Engineer: What is the target?

Analyst: An RNA-binding protein from Methanomassiliicoccales, possibly just one domain of it.

Engineer: Here are the target and the starting 65-residue minibinder.

Target: MSVIHLDFRTFAQATEVEENVRKAMTFATGCEEIAVDHSEGYHGNKILIMTCTLSRKADIRKFFRRLSREDLQLLLDSVDQRMDDDGQFFFRLDKQKAFLEELIISSGDDCVHVRAKVESYPKRREKALENAKAMLQELLDRQDK

Binder: NEMSELELLKFFILLFFFTGDEEKAEKGVEIYRKLKKEGKSREEIRKAIAKELGLPPNLDFVVPQ

Where do they meet?

Analyst: Mainly on the target's strands, around Arg9, Phe11, Ile47, Phe90 and His113, and on neighbouring loops. The binder contributes its first helix and a loop near its C-terminus. Every structure and binding effect here is a prediction, not a measurement.

Engineer: Mutations go into the best design so far, the template. What about glutamate 2 to aspartate, glutamate 5 to leucine and aspartate 60 to serine?

Analyst: Binder Glu2 touches target His43, Glu5 touches Tyr42, and Asp60 makes a backbone hydrogen bond to Arg92. Predicted binding is greatly reduced. No reliable pose emerges, and no single mutation can be blamed.

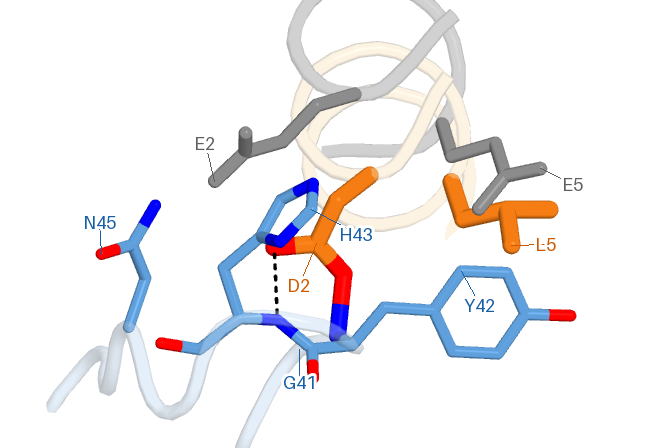
Glutamate 2 to aspartate and glutamate 5 to leucine near Tyr42 and His43, with old side chains gray, new ones orange and target residues blue. In every panel, a dashed line is a polar contact in that particular model; the description keeps to bonds found in a majority of the models.

Engineer: And glycine 54 to methionine?

Analyst: This loop glycine hydrogen-bonds to target Asp85, backbone to backbone. Predicted binding is essentially unchanged, so the template stays. Methionine only grazes Asp85, suggesting that the bond is dispensable.

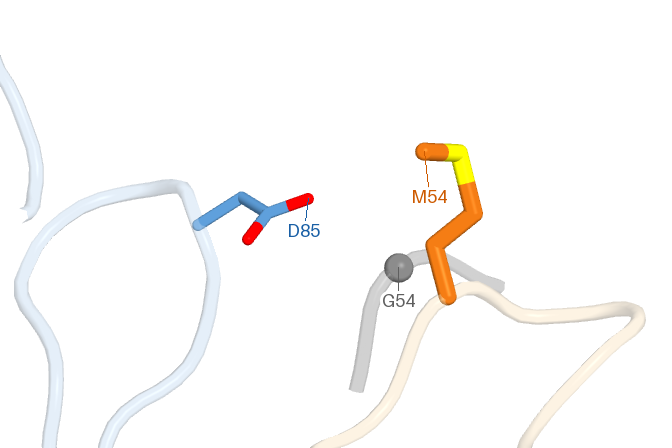
Glycine 54 to methionine beside target Asp85.

Engineer: What does phenylalanine 17 to tyrosine do?

Analyst: Phe17, in the first helix, lies against target Asp7, Phe8, Arg9, His113, Val114 and Arg115, with a backbone hydrogen bond to Arg115. Predicted binding is reduced, and the binder's placement becomes uncertain. The site may lack room for the added hydroxyl.

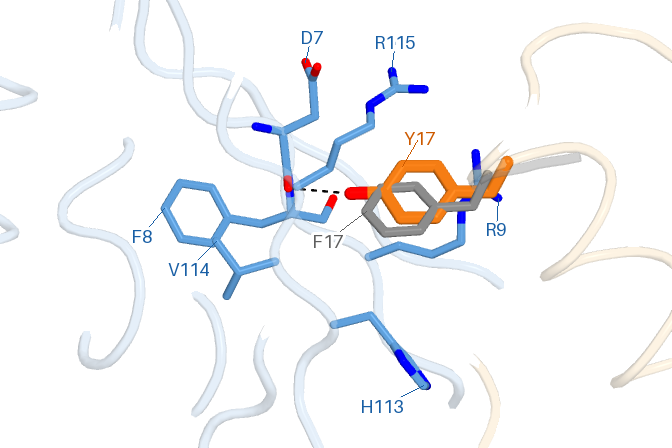
Phenylalanine 17 to tyrosine among target Asp7, Arg9, His113 and Arg115.

Engineer: How about aspartate 60 to glycine alone?

Analyst: Asp60 holds that backbone bond to target Arg92. Predicted binding is improved, making this the template. The bond survives, and binder Asn58 now meets Gln81 and Arg82, while Gly54 releases Asp85. Glycine's flexibility probably lets the loop resettle.

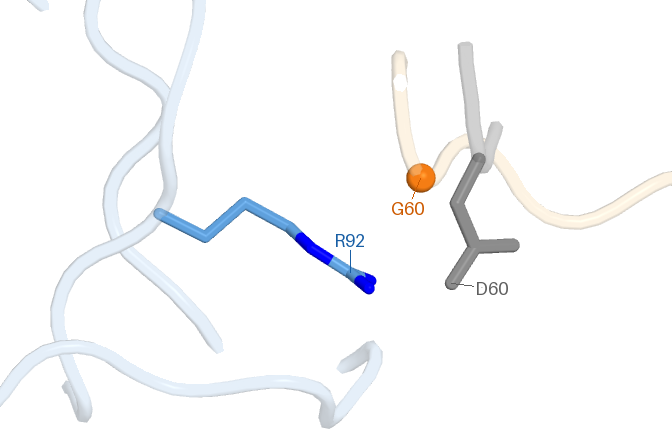
Aspartate 60 to glycine beside target Arg92.

Engineer: Next, glutamate 2 to tyrosine, leucine 14 to valine and leucine 59 to tryptophan?

Analyst: Binder Glu2 touches target His43 and hydrogen-bonds to Asn45, Leu14 rests on Phe11 and His113, and Leu59 on Phe90. The variant's predicted binding is sharply reduced, with no trustworthy pose. Resizing both leucines may spoil the fit, though the mutations cannot be separated.

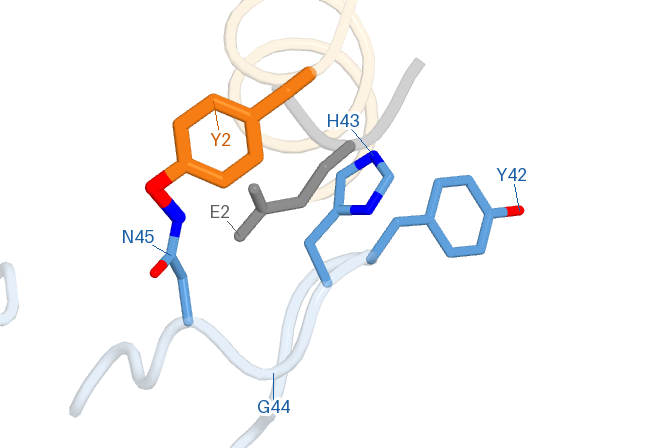
Glutamate 2 to tyrosine near target His43 and Asn45.

Engineer: And lysine 10 to threonine, proline 56 to lysine and leucine 59 to alanine?

Analyst: Binder Lys10 lies across target Phe11 and Ile47, Pro56 against Arg82, Met83, Asp84 and Phe90, and Leu59 against Phe90. Predicted binding is greatly reduced, and the complex is poorly defined. Lost nonpolar packing is a plausible cause.

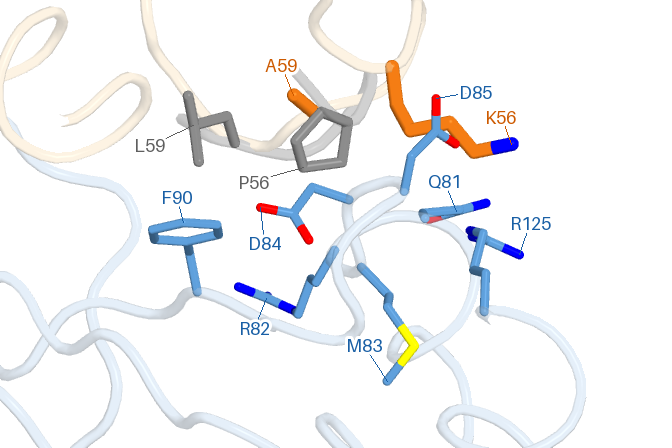
Proline 56 to lysine and leucine 59 to alanine near target Arg82, Met83 and Phe90.

Engineer: What about just leucine 14 to alanine?

Analyst: Leu14 covers target Phe11 and His113 from the first helix. Predicted binding is strongly reduced. There is no dependable pose to inspect, but a methyl group is probably too short to reach those rings.

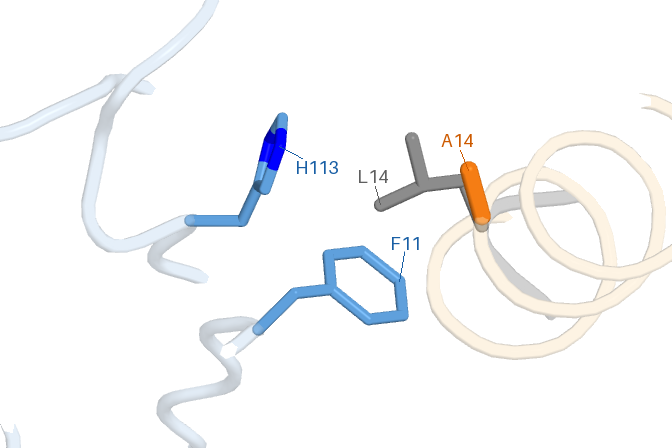
Leucine 14 to alanine, overlaid on the template's pose beside target Phe11 and His113.

Engineer: And proline 56 to serine?

Analyst: Pro56 nestles against target Arg82 through Asp84, and Phe90. Here too predicted binding is greatly reduced, leaving the pose unresolved. Proline's ring likely both fills this spot and stiffens the binder's loop.

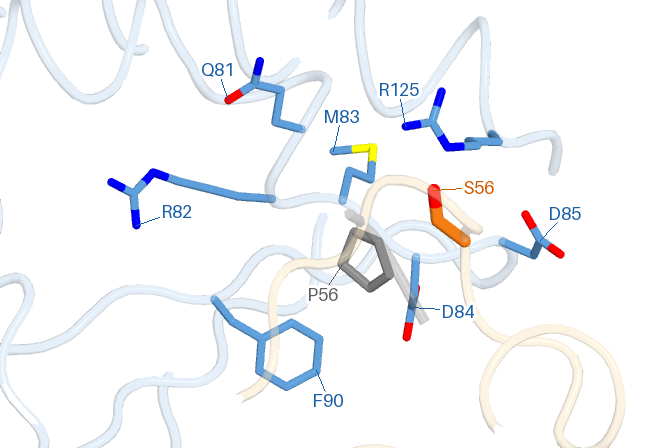
Proline 56 to serine near target Arg82, Met83, Asp84 and Phe90.

Engineer: What happens with phenylalanine 18 to methionine?

Analyst: Phe18, late in the first helix, contacts target Phe90. With methionine, predicted binding is improved, and the mutation is kept. Met18 still touches Phe90, while binder Leu59 shifts from that ring to Gln81 and Arg82, and Gly54 regains its Asp85 bond. A flexible side chain may accommodate the neighbouring loop better.

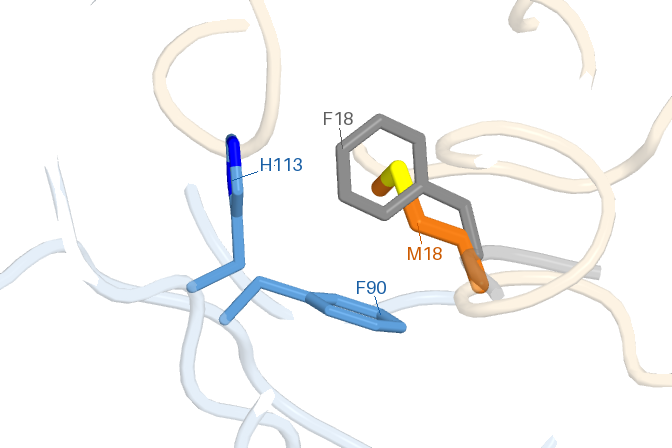
Phenylalanine 18 to methionine near target Phe90 and His113.

Engineer: How about glutamate 5 to leucine, glycine 54 to arginine and proline 57 to aspartate?

Analyst: Binder Glu5 touches target Tyr42 and His43, Gly54 bonds to Asp85, and Pro57 meets Gln81. Together they leave predicted binding reduced. Leu5 finds no stable partner, Arg54 only brushes Asp84 and Asp85, and Asp57 scarcely reaches Gln81. Both ends of the interface seem to loosen.

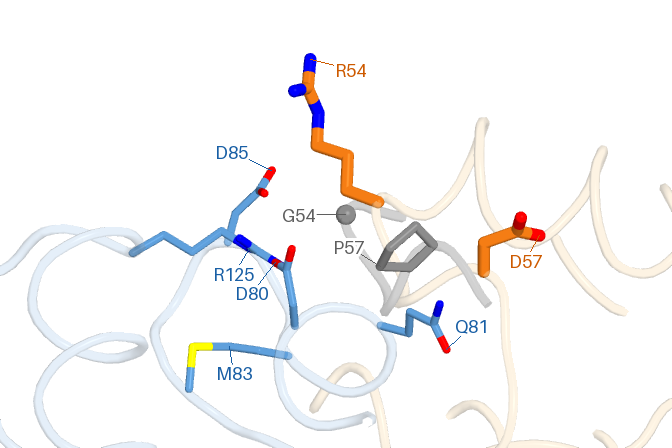
Proline 57 to aspartate and glycine 54 to arginine near target Gln81 and Asp85.

Engineer: And glutamate 2 to isoleucine, glycine 60 back to aspartate and valine 62 to proline?

Analyst: Binder Glu2 contacts target His43 and Asn45. Gly60 now only skims Gln81 and Phe90, and Val62 skims Arg92 and Asp109. Predicted binding is improved, and all three carry forward. Ile2 rests on Asn45, Asp60 makes a backbone bond and a salt bridge with Arg92, and Pro62 fits against Arg92, Asp109 and His113. Proline may steady the loop so that the restored aspartate pairs with arginine, but the credit belongs to the set.

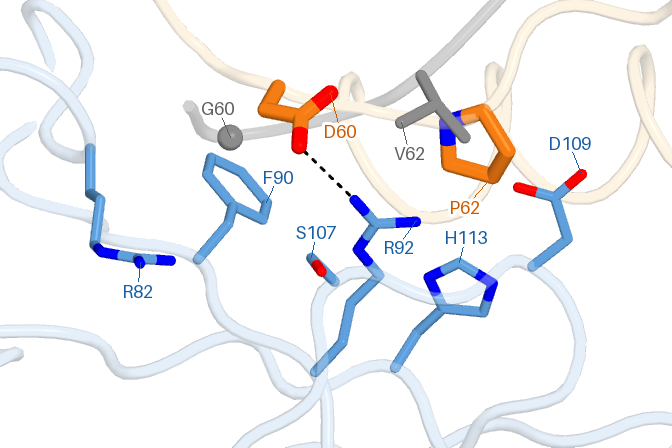
Valine 62 to proline and glycine 60 to aspartate near target Arg92, Asp109 and His113.

Engineer: What about leucine 6 to valine?

Analyst: Binder Leu6 now leans on target Asn45. Predicted binding is about the same, and the template keeps leucine. Valine sits loosely near Gln13, Asn45 and Ile47, so this contact probably contributes little.

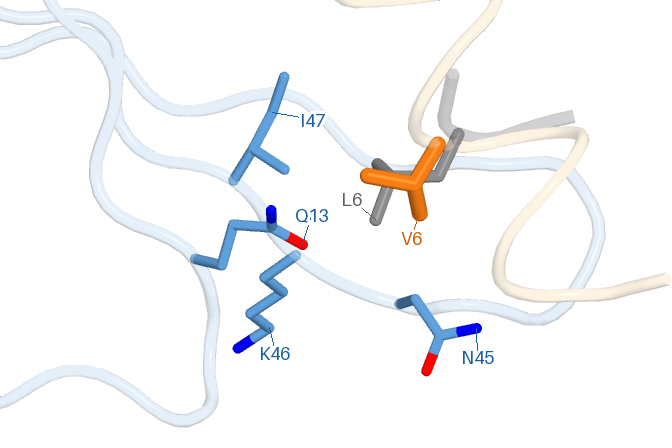
Leucine 6 to valine near target Gln13, Asn45 and Ile47.

Engineer: Then glutamate 5 to leucine, leucine 6 to glutamate and phenylalanine 17 to histidine?

Analyst: Binder Glu5 hydrogen-bonds to the backbone of target Tyr42 and His43, Leu6 touches Asn45, and Phe17 spans the strands carrying Arg9 and His113. Predicted binding is greatly reduced. Leu5 touches Tyr42 without those bonds, Glu6 puts a charge against nonpolar Ile47, and His17 keeps the Arg115 bond but packs only against Asp7 and Arg9. Any of these could contribute.

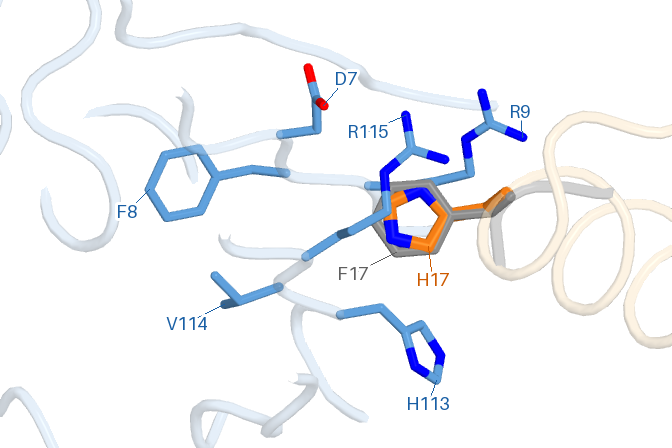
Phenylalanine 17 to histidine among target Asp7, Arg9, His113 and Arg115.

Engineer: And leucine 6 to valine with lysine 10 to isoleucine and isoleucine 13 to glutamate?

Analyst: Binder Leu6 touches target Asn45, and Lys10 touches Phe11 and Ile47. Ile13 contacts Arg9, Phe11 and Ile49, with a backbone bond to Arg9. Predicted binding is improved, giving a new template. Glu13 keeps that bond and adds a salt bridge to Arg9, Ile10 covers Phe11, Gln13 and Ile47, and Val6 meets Gln13 and Asn45. Binder Glu5 also gains hydrogen bonds to Asn45. Since valine alone was neutral, the charge pair, the nonpolar cover or both likely explain the gain.

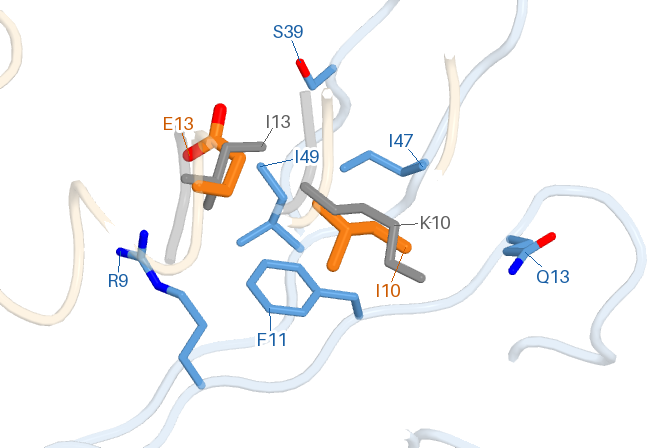
Isoleucine 13 to glutamate and lysine 10 to isoleucine near target Arg9, Phe11 and Ile47.

Engineer: What if isoleucine 2, phenylalanine 17 and proline 62 all go to tyrosine?

Analyst: Binder Ile2 touches target Asn45, Phe17 sits between Arg9 and His113, and Pro62 meets Arg92, Asp109 and His113. This variant's predicted binding is sharply reduced. Tyr2 stays on Asn45, but Tyr62 retains only Asp109. Tyr17 gains hydrogen bonds to the target backbone yet loses packing on Phe8 and Val114, and binder Glu13 loses its backbone bond to Arg9. The new bonds apparently cannot offset a poorer fit.

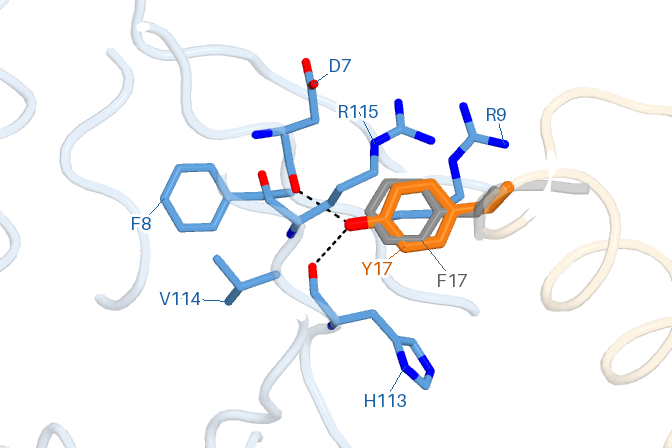
Phenylalanine 17 to tyrosine beside target Asp7, His113 and Arg115.

Engineer: And proline 56 to isoleucine?

Analyst: Pro56 contacts target Arg82, Met83 and Asp84. Predicted binding is greatly reduced. Ile56 loses Arg82, and binder Asp60 loses its backbone bond to Arg92. With serine also unfavorable, proline's shape and rigidity seem to matter more than hydrophobicity alone.

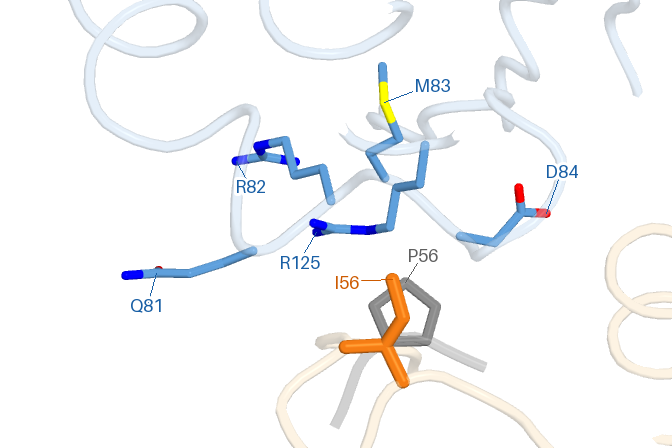
Proline 56 to isoleucine near target Arg82, Met83 and Asp84.

Engineer: Which design is best overall?

Analyst: The template carrying Ile2, Val6, Ile10, Glu13, Met18 and Pro62, with Asp60 restored. Its predicted binding is greatly improved over the start, and its interface is modelled with confidence.

Final binder: NIMSEVELLIFFELLFFMTGDEEKAEKGVEIYRKLKKEGKSREEIRKAIAKELGLPPNLDFPVPQ

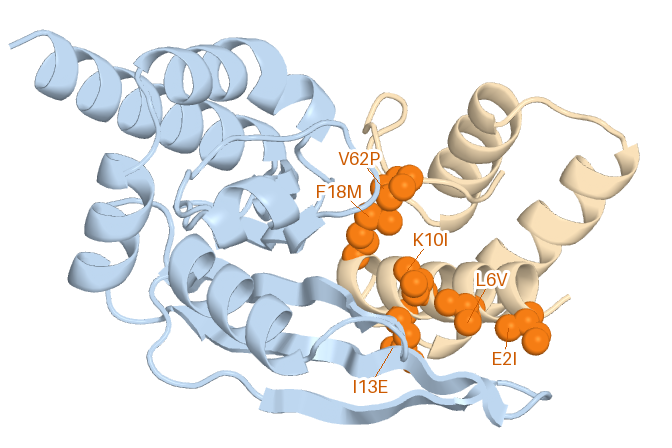
The final complex, with the target pale blue, the binder pale orange and side chains that differ from the start as orange spheres.

Engineer: So what does this target want from a binder?

Analyst: In the binder's first helix, the predictions favor Phe17 between target Arg9 and His113, a full-sized Leu14 over Phe11, and flexible Met18 on Phe90. In the loop, they favor Pro56 against Arg82 through Asp84.

With evidence only from combined mutations, they also favor acidic Glu13 and Asp60 opposite target Arg9 and Arg92, nonpolar Ile10 over Phe11 and Ile47, compact Pro62 near His113, and a hydrogen-bonding Glu5 at the Tyr42 loop. Binder positions 6 and 54 tolerate some change. The predictions argue against a polar ring at 17, shortening Leu14 or replacing Pro56.